The target, a predicted nucleotidyltransferase from Geotoga petraea: MNKNIKNEIEKITNKIKDTENIKKIYLFGSYAYGNPNINSDIDLCIISDGNKRKIEIMNDIREKIGYSIDYPLDIIVYKPEEFIERANSKTSLENKISNNGVVIYEKRAS

The starting design, a 71-residue minibinder: MKTFKDSFVQNLRDEFEELGLRVRIKRKGDTLRIESLDTGEVLEVTKGGPDMLKEIVEFYRKLAEEKRARQ

The predicted pose of the binder on its target:
Amino acid sequence: MNKNIKNEIEKITNKIKDTENIKKIYLFGSYAYGNPNINSDIDLCIISDGNKRKIEIMNDIREKIGYSIDYPLDIIVYKPEEFIERANSKTSLENKISNNGVVIYEKRAS
Amino acid sequence: MKTFKDSFVQNLRDEFEELGLRVRIKRKGDTLRIESLDTGEVLEVTKGGPDMLKEIVEFYRKLAEEKRARQ
């Protein structure tokens, strides 16, 4: 992963890590375990236990990141228990994220 | 070139279903079509547009409000 993409991922993480009750952020897809090219998405899996519905959390996160980012960005939001449950299936995307994704942020307990 | 991921579409289906909003969601190339089976209203969005997610959320809210009005 080149320095420009690492810097961009760090900027995104810093913009959102203290919002929406985010507990953990995974990087997945091409930049985590594939062969990225210039058109590859930054793929983020965001674990949030906030009281809002996931679609609202996703909208608010995307607005906080803004649209000045030079890379295509996809985000997917899960509640913690939902992510754990879906990751139990060996063929699921959530299993692959849990096993092969890169934890780029994890909130400390307390 | 860019298409909607299965997991994104499944998360949308789950969110509509959780509120009892009956929708049909289909992908055609880089577009997503969401149709309300209760009202016949349709939204089409293109992946990557700055308004894409905002339009989906507004459609979701609109359908939720319409369902409340029918109860």

The site spans a target helix bearing I55, M58, N59 and R62 and a neighbouring strand, D74 to Y78. From the binder's first helix, F8 and L12 cover the target's hydrophobic M58 and I55, while E15 hydrogen-bonds to the target backbone at K54 and I55. The binder's second helix lays L53, V57 and Y60 along the target helix.

Structures and effects on binding are all computed, not measured. Each mutant is made from, and compared with, the best design so far, called the template.

## Mutant 1: positions 14 and 15

Consider D to E at position 14 with E to L at position 15. The pair is predicted to hurt binding badly. In the template, binder D14 forms a salt bridge with target R86, close to the like-charged E82. The mutant cannot be placed reliably, but leucine cannot accept the backbone hydrogen bonds that binder E15 does, a plausible cost.

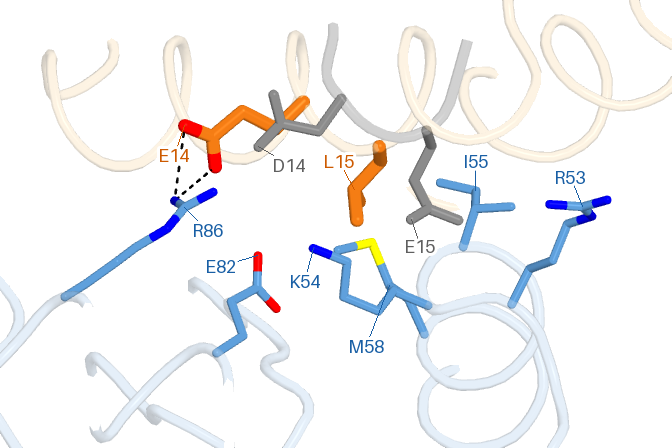
D to E at position 14 and E to L at position 15, with old side chains gray, new ones orange, and target residues including K54, I55 and R86 blue. Throughout, dashed lines are the polar contacts of just the one model drawn; only those that persist from model to model count as bonds in the text.

## Mutant 2: positions 1 and 7

Once M to Q at position 1 and S to V at position 7 are introduced, predicted binding becomes much tighter. Binder S7 only grazes the target, whereas V7 rests against its I76 and L93, a hydrophobic patch that probably suits valine better. Binder Q1 brushes target T91, S92 and K96, where methionine had no lasting contact. Elsewhere, binder F4 settles onto target D74 and I75, and binder K2 releases target N39 and D41. This mutant becomes the template.

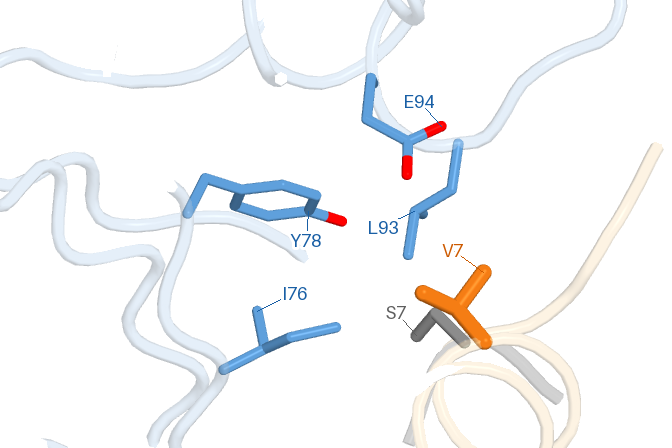
S to V at position 7, with target I76, Y78 and L93.

## Mutant 3: positions 11 and 53

What N to Q at position 11 and L to P at position 53 do is reduce predicted binding. Binder N11 hydrogen-bonds to target R86 in the template; glutamine instead reaches target I76 and the V77 backbone. Proline gives up the leucine's contacts with target M58, N59 and R62, which may outweigh anything glutamine adds.

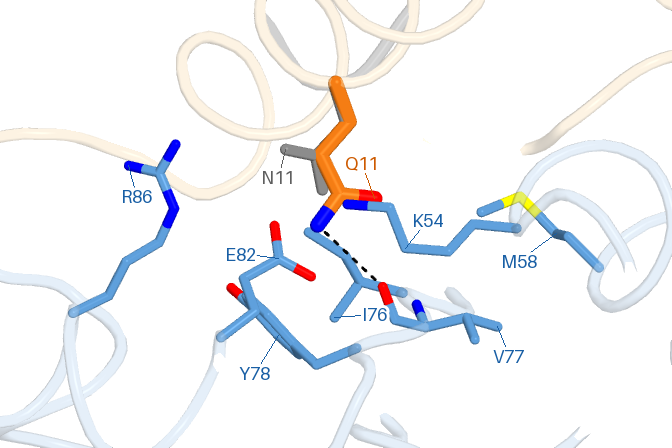
N to Q at position 11, with target I76, V77 and R86.

## Mutant 4: positions 2 and 53

For K to W at position 2 with L to N at position 53, the prediction is sharply reduced binding. Tryptophan, like lysine, merely skims target T91 and L93. Asparagine keeps the leucine's contact with target R62 but loses M58 and N59, suggesting that a small polar group covers this surface poorly.

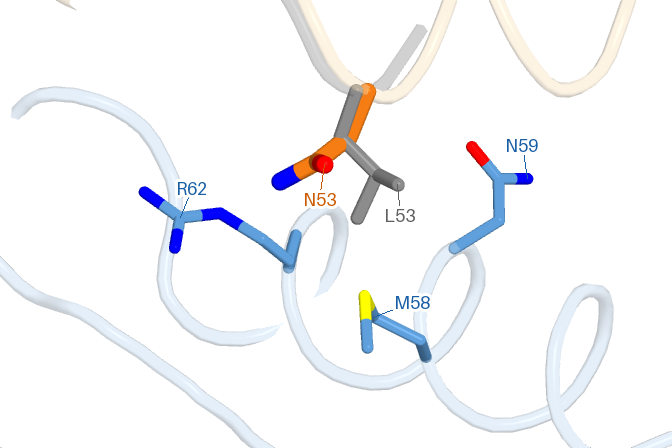
L to N at position 53, with target M58, N59 and R62.

## Mutant 5: positions 4 and 15

Following F to R at position 4 and E to F at position 15, the binder is expected to bind far less tightly. The changes remove an aromatic ring from target D74, I75 and I76, and a carboxylate that pairs with target R53 as well as the nearby backbone. No dependable model of the complex emerges, and either loss could be responsible.

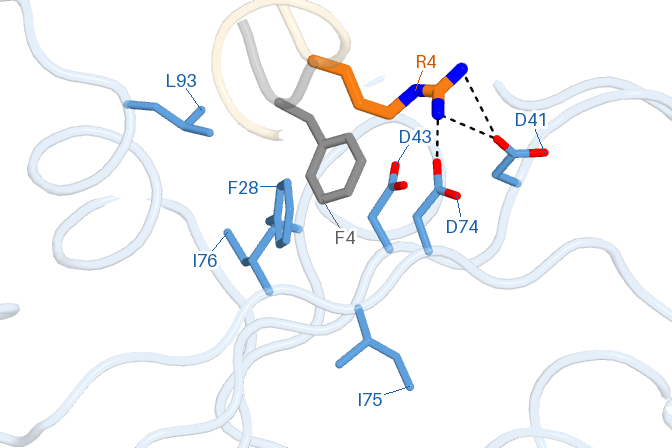
F to R at position 4, with target D74, I75 and I76.

## Mutant 6: positions 11 and 15

Take N to L at position 11 with E to R at position 15. Together they severely weaken computed binding, and the binder's placement is uncertain. Leucine cannot keep the asparagine's hydrogen bond to target R86, and arginine reverses the charge facing target R53, probably turning attraction into repulsion.

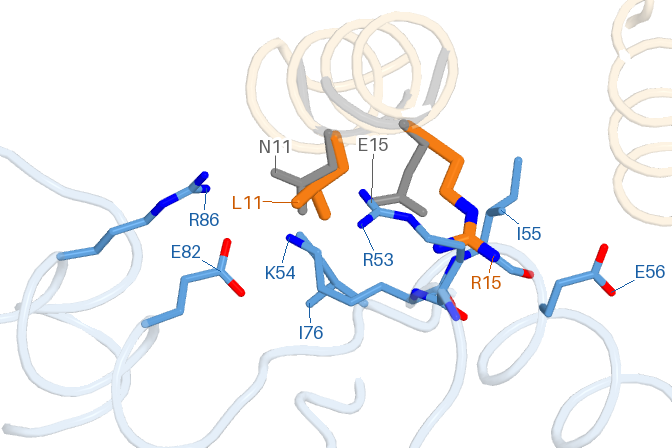
N to L at position 11 and E to R at position 15, laid onto the template's pose, with target R53, I55 and R86.

## Mutant 7: positions 4 and 47

Once F to A at position 4 and K to D at position 47 are made, the design is predicted to be a weaker binder. Alanine touches target F28 but does not replace the ring's coverage of target D74 to I76. Neither lysine nor aspartate at binder position 47 engages the target consistently, so the missing ring is the likelier cause.

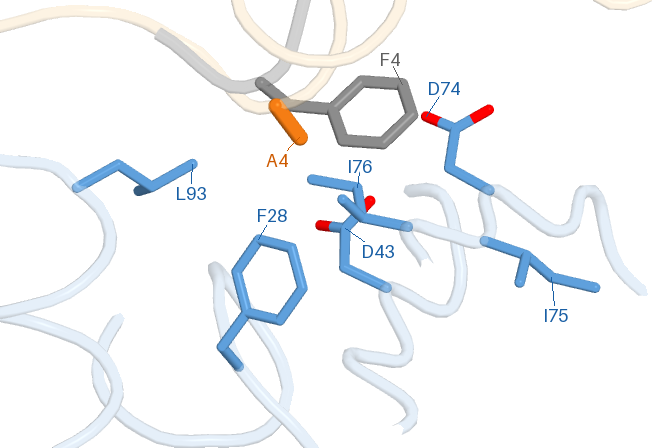
F to A at position 4, with target F28, D74, I75 and I76.

## Mutant 8: positions 51 and 53

The effect of D to L at position 51 and L to K at position 53 is a large drop in predicted binding. In the template, binder D51 lies against target Y67 and hydrogen-bonds to it. The mutant's contacts are unresolved, but a leucine side chain cannot make that bond, and lysine would bring positive charge near target M58 and R62.

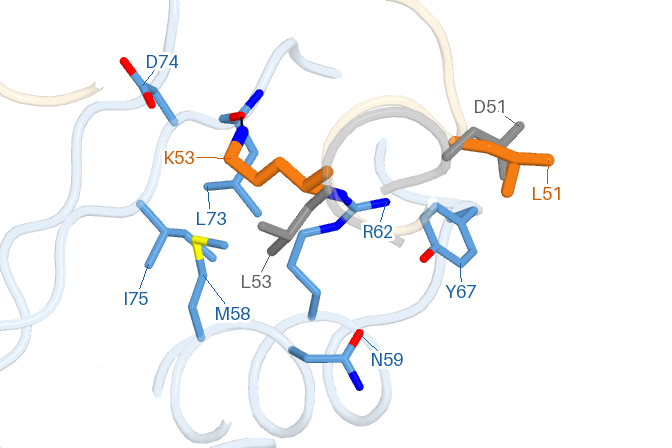
D to L at position 51 and L to K at position 53, with target M58, R62 and Y67.

## Mutant 9: positions 11 and 15

For N to D at position 11 with E to I at position 15, the predicted call is much weaker binding. The complex has no trustworthy arrangement. Aspartate could in principle pair with target R86, but any such benefit apparently fails to offset losing the glutamate's bonds to target R53 and the adjoining backbone.

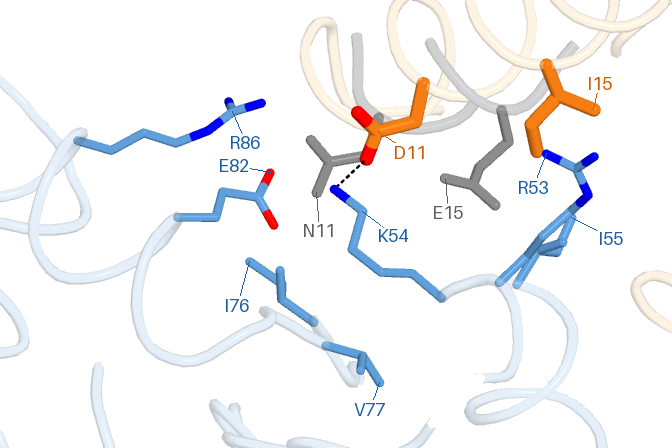
N to D at position 11 and E to I at position 15, with target R53, I55 and R86.

## Mutant 10: positions 2 and 54

Following K to P at position 2 and K to R at position 54, the binder is expected to bind more tightly. Proline keeps the lysine's faint contact with target T91 and L93. Binder K54 only brushes target N59, whereas arginine forms a salt bridge with target E63, perhaps through its longer reach. Binder P50 also meets target G66, and binder Y60 gains a hydrogen bond to target R53. Both changes enter the template.

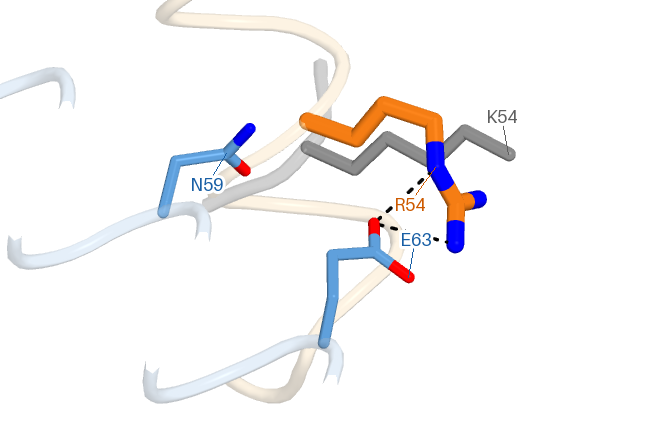
K to R at position 54, with target N59 and E63.

## Mutant 11: positions 53 and 54

Consider L to Q at position 53 with R to K at position 54. They are predicted to hurt binding greatly. Glutamine still touches target M58 and hydrogen-bonds to R62, but loses N59. Lysine lies against target Y67, abandoning the E63 salt bridge. Binder F4, L12 and E15 lose contacts too, suggesting a disturbance that spreads to the first helix.

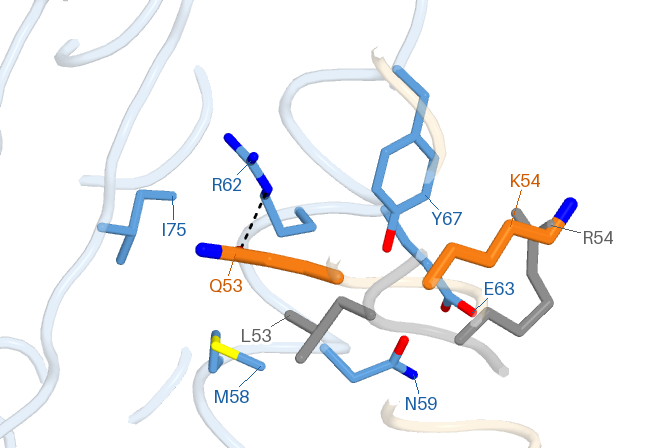
L to Q at position 53 and R to K at position 54, with target M58, R62, E63 and Y67.

## Mutant 12: positions 12 and 54

Once L to V at position 12 and R to N at position 54 are introduced, modelled binding becomes far weaker. The shorter valine no longer holds target I55, and asparagine replaces the salt bridge to target E63 with a hydrogen bond. Binder P50 and D51 also lose contacts around target G66 and Y67. Reach may matter at both changed positions.

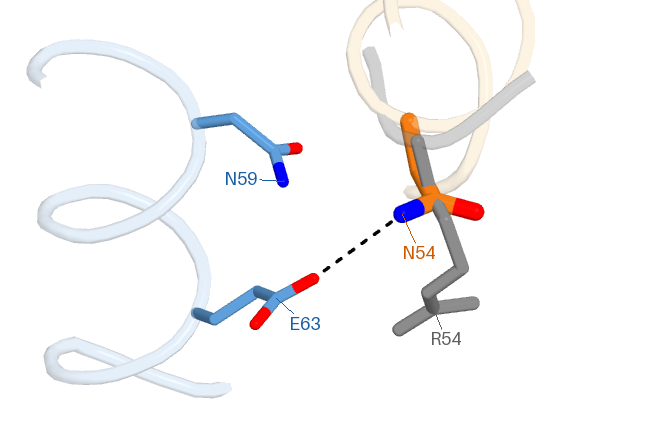
R to N at position 54, with target N59 and E63.

## Mutant 13: positions 11 and 60

What N to Q at position 11 and Y to E at position 60 do is lower predicted binding. Glutamine again trades target R86 for I76 and V77. Glutamate turns the tyrosine's hydrogen bond with target R53 into a salt bridge but gives up its contact with target I55, and binder P50 and D51 lose contacts. The new charge pair seems insufficient compensation.

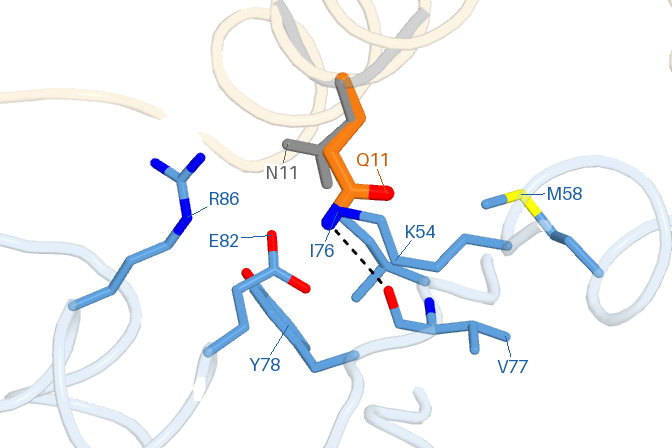
N to Q at position 11, with target I76, V77 and R86.

## Mutant 14: positions 11 and 53

For N to Q at position 11 with L to P at position 53, now on the updated template, the prediction is reduced binding. Glutamine leaves target R86 for K54, I76 and V77. This time proline retains target M58, N59 and R62, so losing them cannot be the whole explanation for this pair. Binder P50 and D51 lose contacts, hinting that proline alters how the second helix sits.

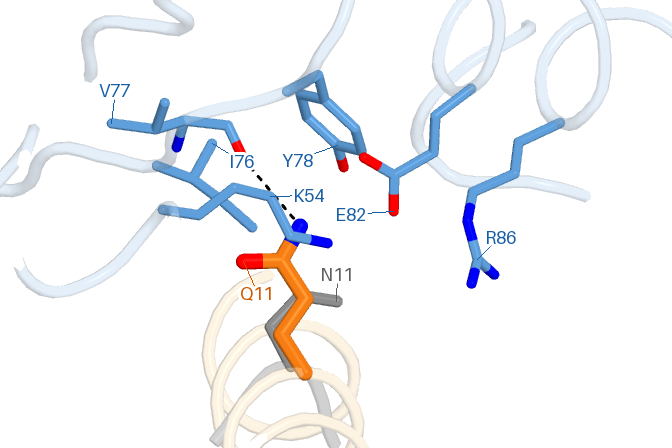
N to Q at position 11, with target K54, I76, V77 and R86.

## Mutant 15: positions 53 and 58

Following L to P at position 53 and E to D at position 58, the binder is expected to bind much less tightly. Proline keeps the leucine's partners, and neither acid at binder position 58 has a stable one, so local contacts do not explain the drop. Farther away, binder E15 gains a salt bridge to target K54 but lets go of I55, and binder D51 loses its backbone bond to target Y67.

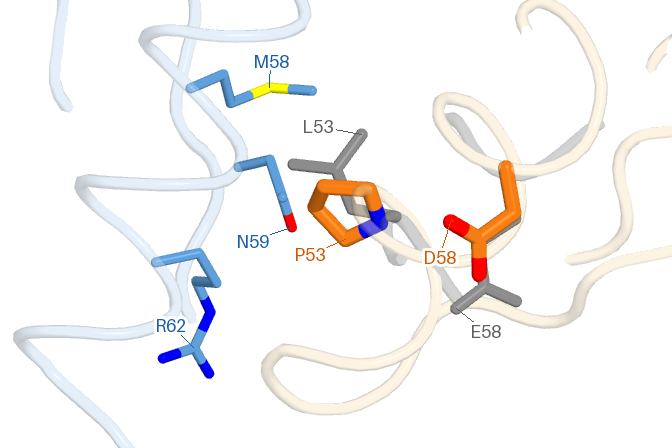
L to P at position 53 and E to D at position 58, with target M58, N59 and R62.

## Mutant 16: positions 15 and 18

Take E to G at position 15 with E to D at position 18. Predicted binding suffers heavily. Glycine only grazes target I55, losing the glutamate's salt bridge and backbone bond, and may also destabilize the helix. Binder E18 rests against target R53, whereas aspartate bonds to it through its own backbone. Binder F4, F8 and N11 also lose contacts, although N11 finds the target V77 backbone.

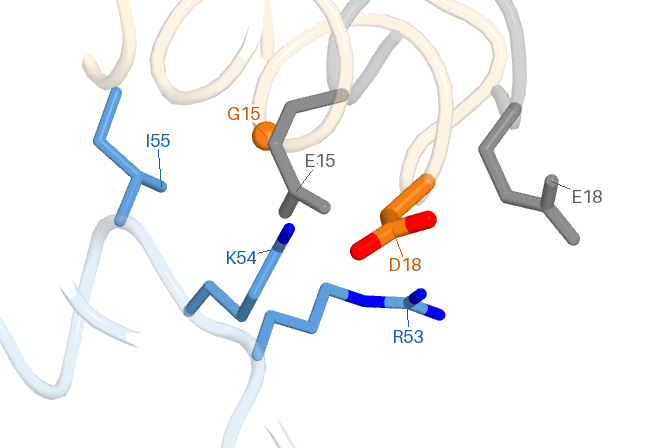
E to G at position 15 and E to D at position 18, with target R53, K54 and I55.

## The resulting design

The best design is mutant 10, predicted to bind far better than the start. It carries M to Q at position 1, K to P at position 2, S to V at position 7 and K to R at position 54.

Its sequence: QPTFKDVFVQNLRDEFEELGLRVRIKRKGDTLRIESLDTGEVLEVTKGGPDMLREIVEFYRKLAEEKRARQ

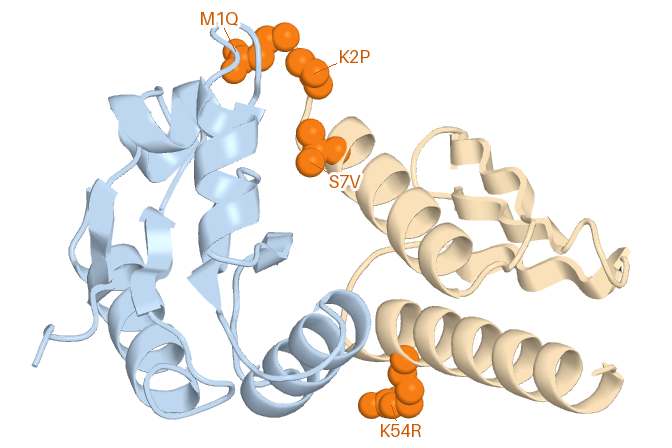
The whole final complex, target pale blue and binder pale orange, with side chains that differ from the start as orange spheres.

Because the changes come in pairs, individual preferences remain inferences. The predictions favor hydrophobic coverage: an aromatic ring at binder position 4 on the target strand, valine at 7 against target I76 and L93, and binder F8, L12, L53, V57 and Y60 around target I55 and M58.

They also favor well-placed polar partners. Glutamate at binder position 15 engages target R53 and the I55 backbone, and arginine at 54 reaches target E63. Binder N11 and D14 hold target R86, binder D51 holds target Y67, and binder R61 pairs with target E56.

The clearest things to avoid are replacing binder E15 and putting proline or a polar or charged residue in place of binder L53, since every such mutant is predicted to bind more weakly. The predictions also argue against shrinking the hydrophobic side chains at binder positions 4 and 12, or trading the ring at 60 for a charge.